# A helical minibinder on an ACT domain protein

The starting design is an 80-residue helical minibinder that lies across a helix and the neighbouring strands of its target, an ACT domain-containing protein from Thermoprotei.

Target sequence: MGRDLRGGVKPIETFRIDRSPELEAKNIARELCSKKMVSLLIKVSDQSVLDRVIKALIREGVSIFAADNKEDIVILYLTRRDKKGCSELVSSL

Starting binder sequence: NDLAFSSMIIQYLKLIQEFFKMNDKKEKKKIFKEIIKIYKRILNSASGDHKEIIKQLWKDFIELIGDELFEEYFIEFLAQ

This is the structural model for those sequences.
């Protein structure tokens, strides 16, 4: 019996943009080193914000694999394209 | 009609979500064909950085299709 339901049971963590899309994209890329997927909730008051967010995520190696929207809110579902740059602590201990 | 690039990208990503949610193979193939149609529309109307964005999203989607574990995990996530 594989590791199926237990590994996938935890709710997807949702992030928001606090300071800038570029800083949040870097944070999300780091979070995805230990998480399989996260979501990003964006209040879209200006279409240029969404463009900027998408560009920042792609630049950081974050893959956008799904989206949903309701009213003026867009939710992006994110995973990491690969684990390059995800350094782990040295496990000599 | 004139849709903003971001609006078309969201339509594209919503179809990808529907694709991963769909369990029936016949219906998945129908959704996949619709994804190709909107991908081509976006690609043909995009310029500059927008063209590179949609190309990367397409590459990412194709790579995810080949991940059998991701499809299973994504379905379990949506069931919550």
């Amino acid at each position: 019996m594989g590791r199926d339901l237990r590994g996938g049971v935890k709710p997807i963590e949702t992030f928001r943009i606090d300071r800038s899309p570029e800083l949040e994209a870097k944070n999300i890329a780091r979070e995805l080193c230990s998480k399989k997927m996260v979501s990003l909730l964006i209040k879209v008051s200006d279409q240029s914000v969404l463009d900027r967010v998408i560009k920042a995520l792609i630049r950081e190696g974050v893959s956008i694999f799904a989206a949903d929207n309701k009213e003026d809110i867009v939710i992006l579902y994110l995973t990491r394209r690969d684990k390059k740059g995800c350094s782990e602590l040295v496990s000599s201990l | 009609n004139d849709l903003a690039f971001s609006s078309m990208i969201i339509q594209y990503l919503k179809l990808i979500q529907e694709f991963f949610k769909m369990n029936d193979k016949k219906e998945k193939k129908k959704i996949f064909k619709e994804i190709i149609k909107i991908y081509k529309r976006i690609l043909n109307s995009a310029s500059g950085d927008h063209k590179e964005i949609i190309k990367q999203l397409w590459k990412d989607f194709i790579e995810l299709i080949g991940d059998e574990l991701f499809e299973e995990y994504f379905i379990e996530f949506l069931a919550q």

The binder's first helix runs from target Leu50 and Ile54 onto the strand that spans Ile64 to Asn69. Its third helix follows the target's helix past Asp51, Lys55 and Ile58 toward Arg81, and its fourth covers target Lys36, Met37 and Phe65. All the structures and binding effects described here come from computation, not experiment.

Each candidate makes two substitutions in the best design so far, so an outcome belongs to the pair.

## The strand face

The first candidate changes lysine 14 to arginine and phenylalanine 74 to histidine. The lysine hydrogen-bonds to target Asn69, and the phenylalanine rests on target Phe65 and Ala66. With these substitutions, the binder likely ranks alongside the starting design, which stays in place. Arg14 keeps the hydrogen bond and adds a salt bridge to target Asp68, while His74 only grazes target Met37. A gain may offset a loss, or neither may matter much.

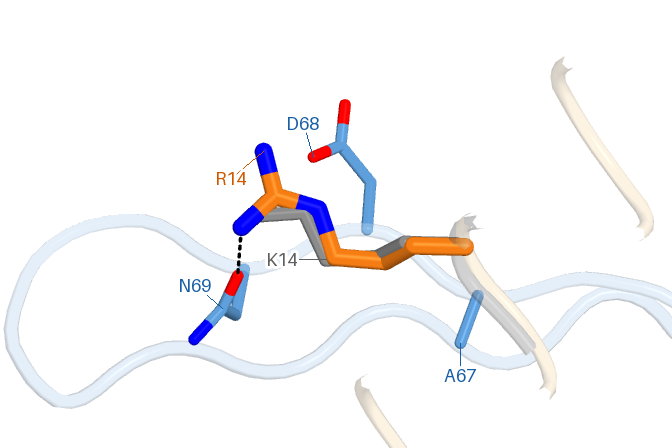
Lysine 14 to arginine near target Ala67, Asp68 and Asn69, with the old side chain gray, the new one orange and the target's residues blue. Here and below, any dashes link polar atoms that lie close in one sampled model; the discussion ignores those that don't recur across predictions.

Next, isoleucine 10 goes to valine and leucine 13 to isoleucine. Ile10 sits against target Leu50 and Asn69, and Leu13 against target Ile64, Ala66 and Ala67. Introducing this pair sharply lowers the predicted affinity. The shorter Val10 hardly reaches the target, and although Ile13 keeps the same partners, binder Leu64 comes off target Phe65. Lost reach at 10 could be responsible, as could a side chain at 13 that branches closer to the backbone.

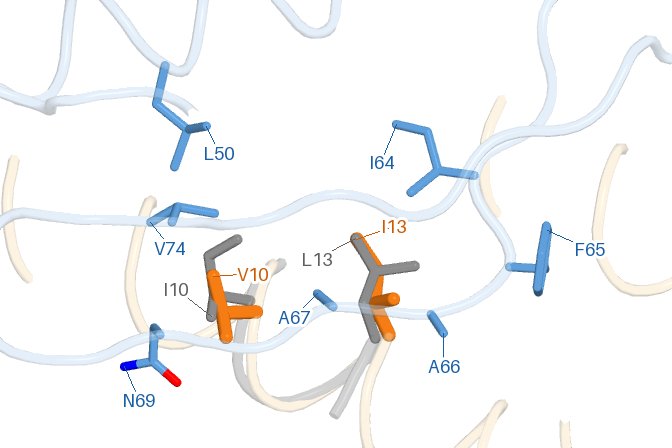
Leucine 13 to isoleucine and isoleucine 10 to valine, with target Leu50, Ile64, Ala66, Ala67 and Asn69.

## Along the binder's third helix

Binder Leu57 lies on target Ile58 and Ile64, and binder Leu64 on target Phe65. Changing leucine 57 to phenylalanine and leucine 64 to arginine is expected to weaken the complex greatly. Both new residues keep those partners, and Arg64 even hydrogen-bonds to the backbone of Phe65. But the binder shifts, and its Gln56 and Asp60 lose packing contacts. The ring may be too bulky, or the charge poorly suited to a greasy surface.

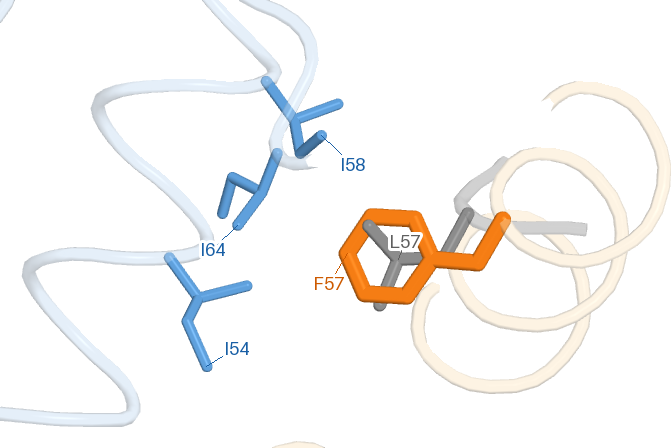
Leucine 57 to phenylalanine beside target Ile54, Ile58 and Ile64.

Another candidate takes isoleucine 53 to leucine and glutamate 63 to alanine. The isoleucine leans on target Lys55 and Ile58, and the glutamate has no lasting contact. This variant is predicted to bind about as well as the starting design and is not kept. Leu53 covers the same two residues and Ala63 stays clear of the target, so the interface chemistry hardly changes.

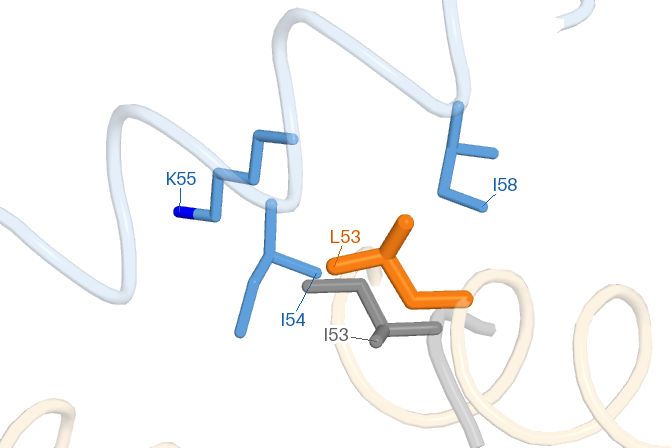
Isoleucine 53 to leucine against target Ile54, Lys55 and Ile58.

Now lysine 14 goes to asparagine and isoleucine 53 to glutamine, altering the binder's contacts with target Asn69 and with target Lys55 and Ile58. This binder is predicted to underperform the starting design badly. It finds no reliable placement on the target, so there are no new contacts to read. Plausibly the shorter asparagine cannot reach its partner, or the polar glutamine is a poor cover for Ile58.

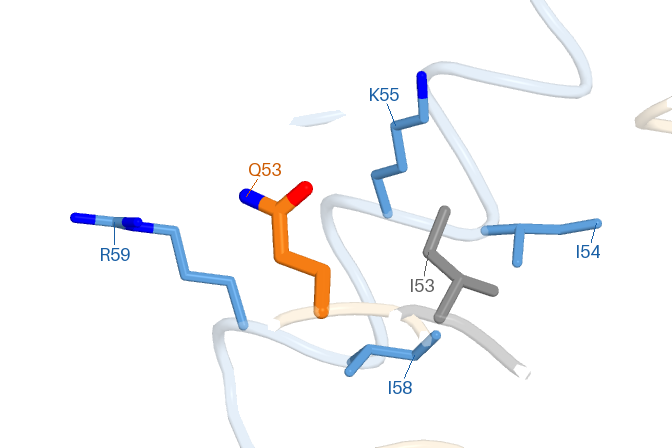
Isoleucine 53 to glutamine, with target Ile54, Lys55, Ile58 and Arg59.

## Around target Ala66 and Asp51

Binder Gln17 touches target Ala66, and binder His50 hydrogen-bonds to target Asp51. For glutamine 17 to methionine with histidine 50 to phenylalanine, the computed verdict is much reduced binding. Again the binder's position is too uncertain to interpret. Phenylalanine cannot supply histidine's hydrogen bond, which is one possible cause, but the methionine may contribute too.

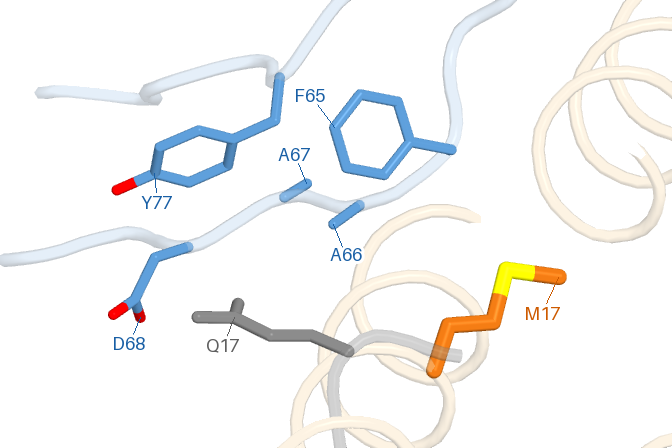
Glutamine 17 to methionine, laid onto the earlier design's pose, near target Ala66, Asp68 and Tyr77.

The next pair is glutamine 17 to tyrosine and leucine 57 to tyrosine, replacing the residues on target Ala66 and on target Ile58 and Ile64. With two tyrosines, the binder likely ranks far below the starting design. Tyr17 reaches target Ala67, Asp68 and Tyr77, but Tyr57 holds only Ile64, and the binder's polar links to target Lys55 and Asp51 both break. As with phenylalanine, a ring at 57 may keep the third helix from seating properly.

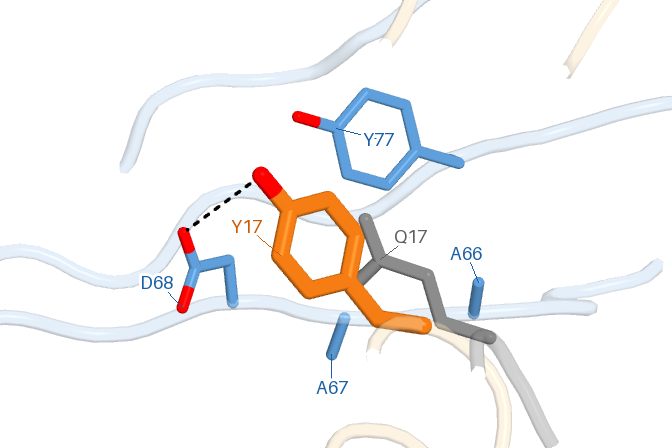
Glutamine 17 to tyrosine among target Ala66, Ala67, Asp68 and Tyr77.

## Target Lys55, Ser63 and Arg81

Binder Asp49 forms a salt bridge with target Lys55, while binder Asp60 forms one with target Arg81 and hydrogen-bonds to target Ser63. Introducing aspartate 49 to methionine and aspartate 60 to tyrosine lowers the predicted affinity. Met49 still touches Lys55, and Tyr60 lies against target Ser63 and Phe65, but both salt bridges and the hydrogen bond are gone. Packing apparently does not repay the lost polar interactions.

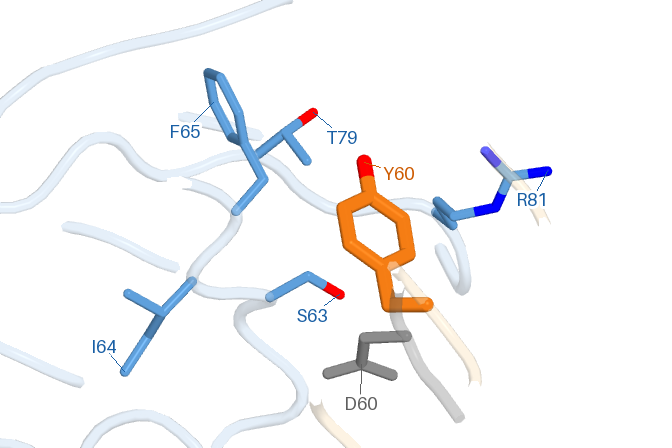
Aspartate 60 to tyrosine beside target Ser63, Phe65 and Arg81.

Another candidate changes aspartate 60 to glycine and leucine 64 to glutamate, at the contacts with target Ser63, Arg81 and Phe65. This is expected to weaken the complex severely. Gly60 makes almost no contact. Binder Glu64 and Glu63 both pair with Arg81, but the binder moves and loses its salt bridge to target Lys55. Supplying negative charge from elsewhere seems not to be enough, and glycine may also loosen the helix.

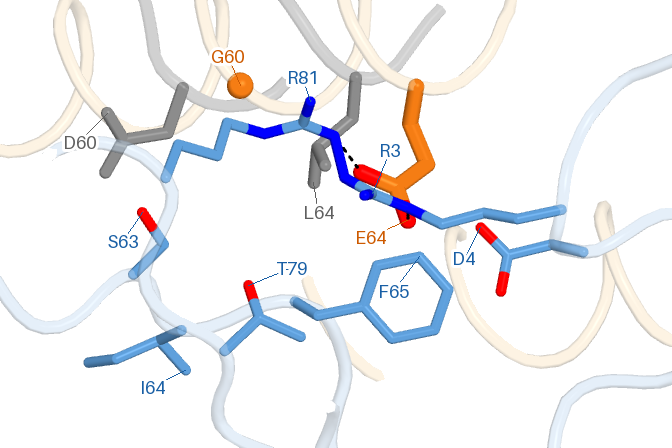
Leucine 64 to glutamate and aspartate 60 to glycine, with target Ser63, Phe65 and Arg81.

## Target Leu50 and the adjoining strand

Next come serine 6 to leucine and phenylalanine 19 to tyrosine. The serine touches target Leu50, and the phenylalanine has no regular partner on the target. This variant is predicted to bind better and becomes the best design so far. Leu6 spreads over target Gln47, Leu50 and Asp51, while binder Leu3 picks up Gln47 and binder Phe74 picks up target Met37. Tyr19 stays off the interface, so the larger nonpolar side chain at 6 is the likelier cause, though it is not tested alone.

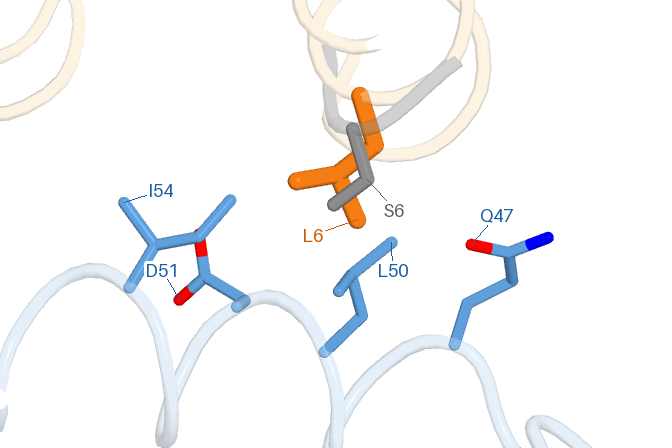
Serine 6 to leucine against target Gln47, Leu50, Asp51 and Ile54.

In this design, binder Leu13 adds a backbone hydrogen bond with target Ala67 to its packing on the strand, and binder Leu57 rests on target Ile64. The binder with leucine 13 to lysine and leucine 57 to valine is predicted to fall far short of the best design so far. No dependable bound arrangement emerges. Placing a charge on this nonpolar patch while shortening the other side chain over Ile64 probably undermines the middle of the interface.

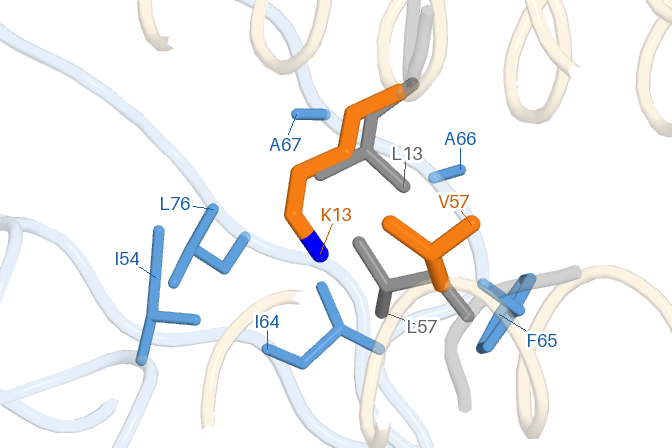
Leucine 13 to lysine and leucine 57 to valine, laid onto the earlier design's pose, near target Ile54, Ile64, Ala66 and Ala67.

The following candidate changes isoleucine 10 to leucine, at target Leu50 and Asn69, and aspartate 60 to serine, at target Ser63 and Arg81. The computed verdict is greatly reduced binding. Leu10 keeps Leu50 and trades Asn69 for target Val74, while Ser60 just brushes Ser63 and cannot form the salt bridge. Every replacement of Asp60 has accompanied a predicted loss, which casts suspicion on the serine without clearing the leucine.

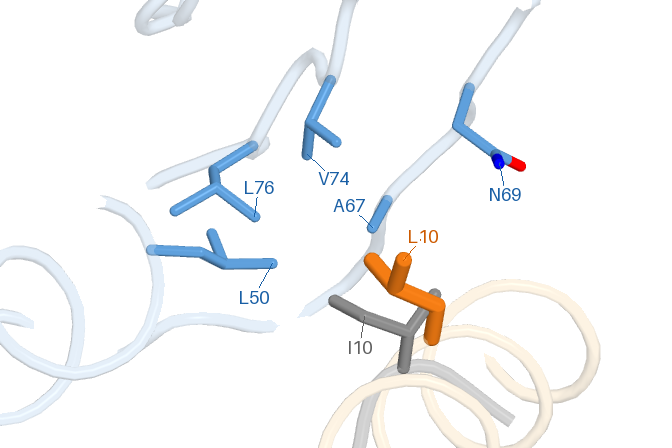
Isoleucine 10 to leucine near target Leu50, Asn69 and Val74.

Now isoleucine 10 goes to methionine, and phenylalanine 74, which rests on target Met37 and Phe65, goes to glutamate. With these, the binder likely ranks level with the best design so far, and neither is retained. Met10 keeps isoleucine's contacts with target Leu50 and Asn69 and extends to target Ala67 and Val74, whereas Glu74 lets go of the target. Together with the earlier histidine, this suggests that the ring at 74 is dispensable, although both times the other substitution could be compensating.

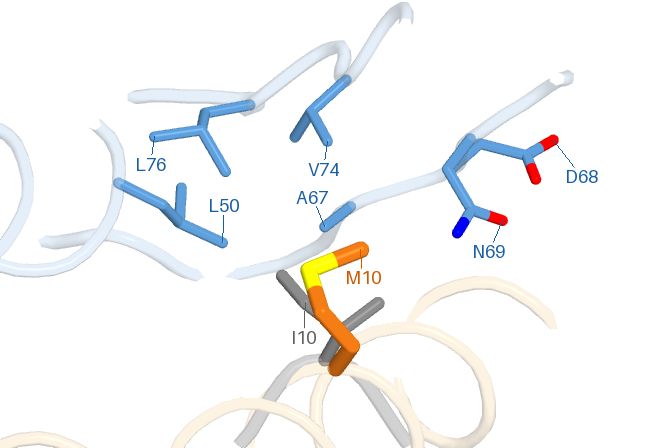
Isoleucine 10 to methionine among target Leu50, Ala67, Asn69 and Val74.

## The rim at target Gln47, Phe65 and Lys36

Binder Leu3 touches target Gln47, and binder Leu64 lies on target Phe65. Introducing leucine 3 to glutamine and leucine 64 to methionine leaves the predicted affinity about where it was, so the pair is set aside. Gln3 makes only a glancing contact, and Met64 stays on Phe65. Unlike arginine or glutamate, methionine preserves the nonpolar character of position 64, which may be why it is tolerated.

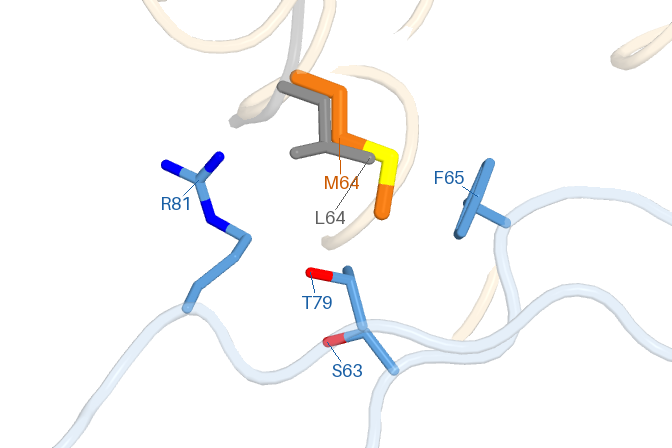
Leucine 64 to methionine beside target Ser63, Phe65, Thr79 and Arg81.

Then arginine 41 goes to aspartate and tyrosine 73 to glutamate. The arginine, on the binder's second helix, makes no sustained contact, and the tyrosine now only skims target Lys36. The pair is expected to strengthen the complex, and both substitutions carry forward. Glu73 forms a salt bridge with Lys36, and binder Phe77 gains target Val38. The new charge pair is the obvious explanation, but Asp41, though still off the interface, could act through the binder's overall charge or fold.

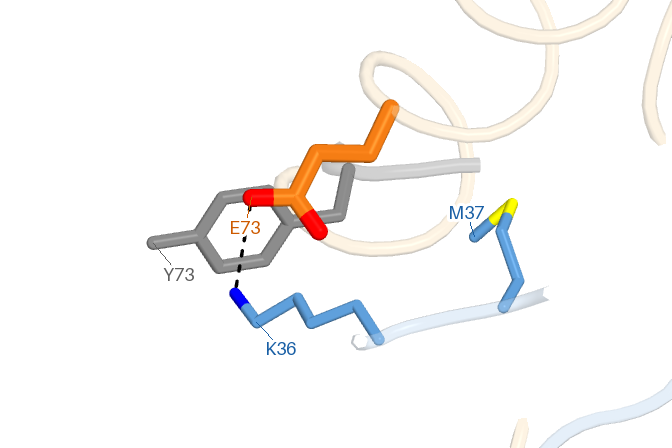
Tyrosine 73 to glutamate by target Lys36 and Met37, with the old binder laid onto the variant's pose.

## The strand from target Ile64 to Asp68

On that background, isoleucine 9 goes to valine and leucine 13 to isoleucine. Ile9 is only loosely in touch with target Ile54, while Leu13 still has its packing and its backbone bond to target Ala67. This variant is predicted to bind far worse. Val9 remains marginal. Ile13 keeps the packing partners but loses the backbone bond, and binder Leu64 again leaves target Phe65. Isoleucine's shape may alter how the helix settles on the strand.

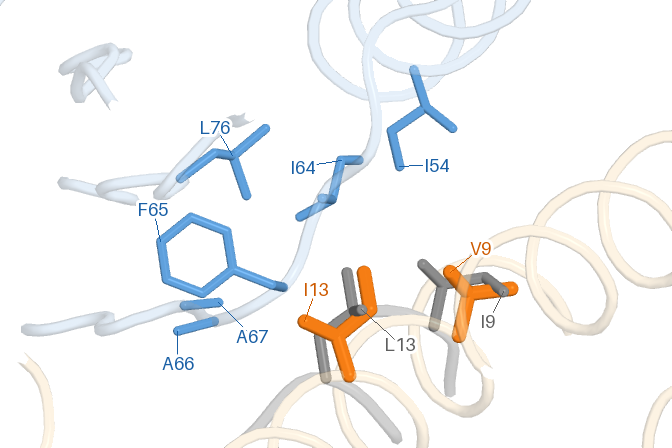
Leucine 13 to isoleucine and isoleucine 9 to valine, with target Ile54, Ile64, Ala66 and Ala67.

Leucine 13 to isoleucine is also paired with glutamine 17 to glutamate. By now, binder Gln17 hydrogen-bonds to target Asp68 and to the backbone of target Ala67. This binder is predicted to trail the best design so far by a wide margin. Glu17 loses both bonds and brings a negative charge close to Asp68, where repulsion is likely, and Ile13 again lacks the backbone bond. Isoleucine at 13 has now accompanied large predicted losses with three different partners, making it a strong suspect.

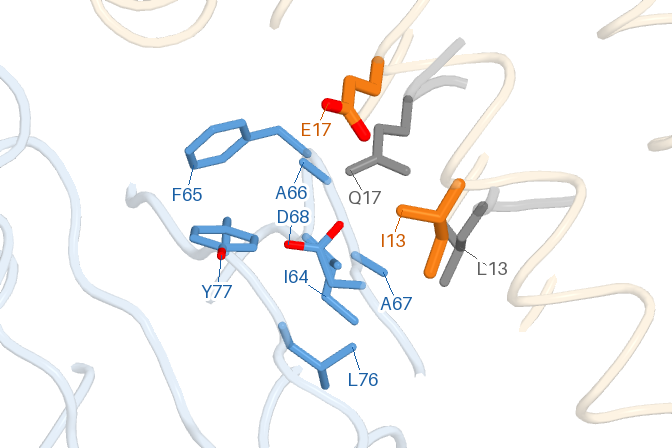
Leucine 13 to isoleucine and glutamine 17 to glutamate, with target Ile64, Ala66, Ala67 and Asp68.

Another candidate changes aspartate 2 to leucine and glutamine 17 to lysine. The aspartate has no stable contact, and the glutamine has its bonds to target Ala67 and Asp68. The computed verdict is improved binding, and both are kept. Leu2 settles on target Gln47 and Asp51, while Lys17 lies along target Ala66 and Tyr77 and forms a salt bridge with Asp68. Either could help, since one removes an acid from the neighbourhood of Asp51 and the other complements Asp68. The predicted gain comes even though binder Glu73 loses its salt bridge to target Lys36.

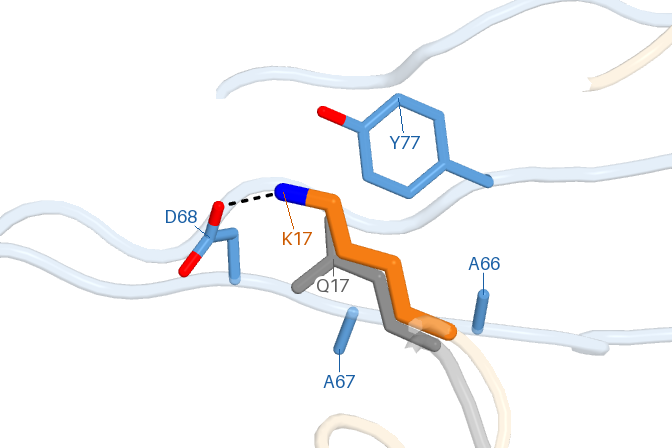
Glutamine 17 to lysine beside target Ala66, Ala67, Asp68 and Tyr77.

## What this target wants from a binder

That last candidate is the best overall. It carries Leu2, Leu6, Lys17, Tyr19, Asp41 and Glu73, and it is predicted to bind far better than the starting design, with a confidently modelled interface.

Final binder sequence: NLLAFLSMIIQYLKLIKEYFKMNDKKEKKKIFKEIIKIYKDILNSASGDHKEIIKQLWKDFIELIGDELFEEEFIEFLAQ

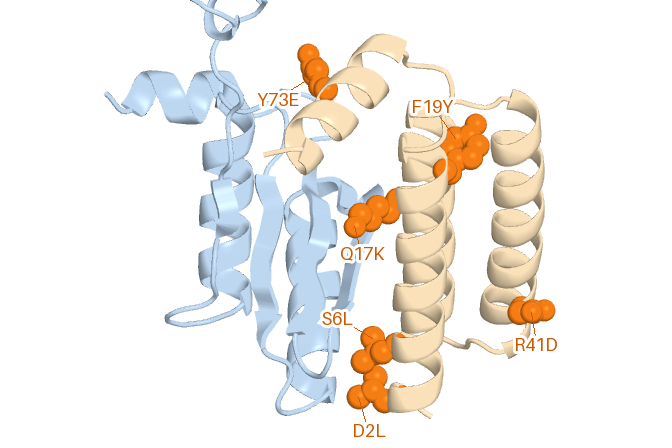
The whole final complex, with the target pale blue, the binder pale orange and the side chains that differ from the start as orange spheres.

The predictions favor a nonpolar, nonaromatic centre, with leucines at binder positions 13 and 57 over target Ile64, Ala66 and Ala67. Around them, they favor isoleucine or methionine at 10, isoleucine or leucine at 53, and leucine or methionine at 64. Leucines at 2 and 6 extend the cover over target Gln47, Leu50 and Asp51.

At the edges, they favor matched polar partners. Binder Asp60 meets target Ser63 and Arg81, binder Asp49 meets target Lys55, and binder His50 meets target Asp51. Lysine at 17 and lysine or arginine at 14 suit target Asp68 and Asn69. Glutamate at 73 suits target Lys36, though that salt bridge does not persist, and position 74 appears forgiving.

With the caution that no substitution is tested alone, the predictions argue against isoleucine or lysine at 13, aromatic rings or valine at 57, charge at 64, an acid at 17 and any loss of Asp60.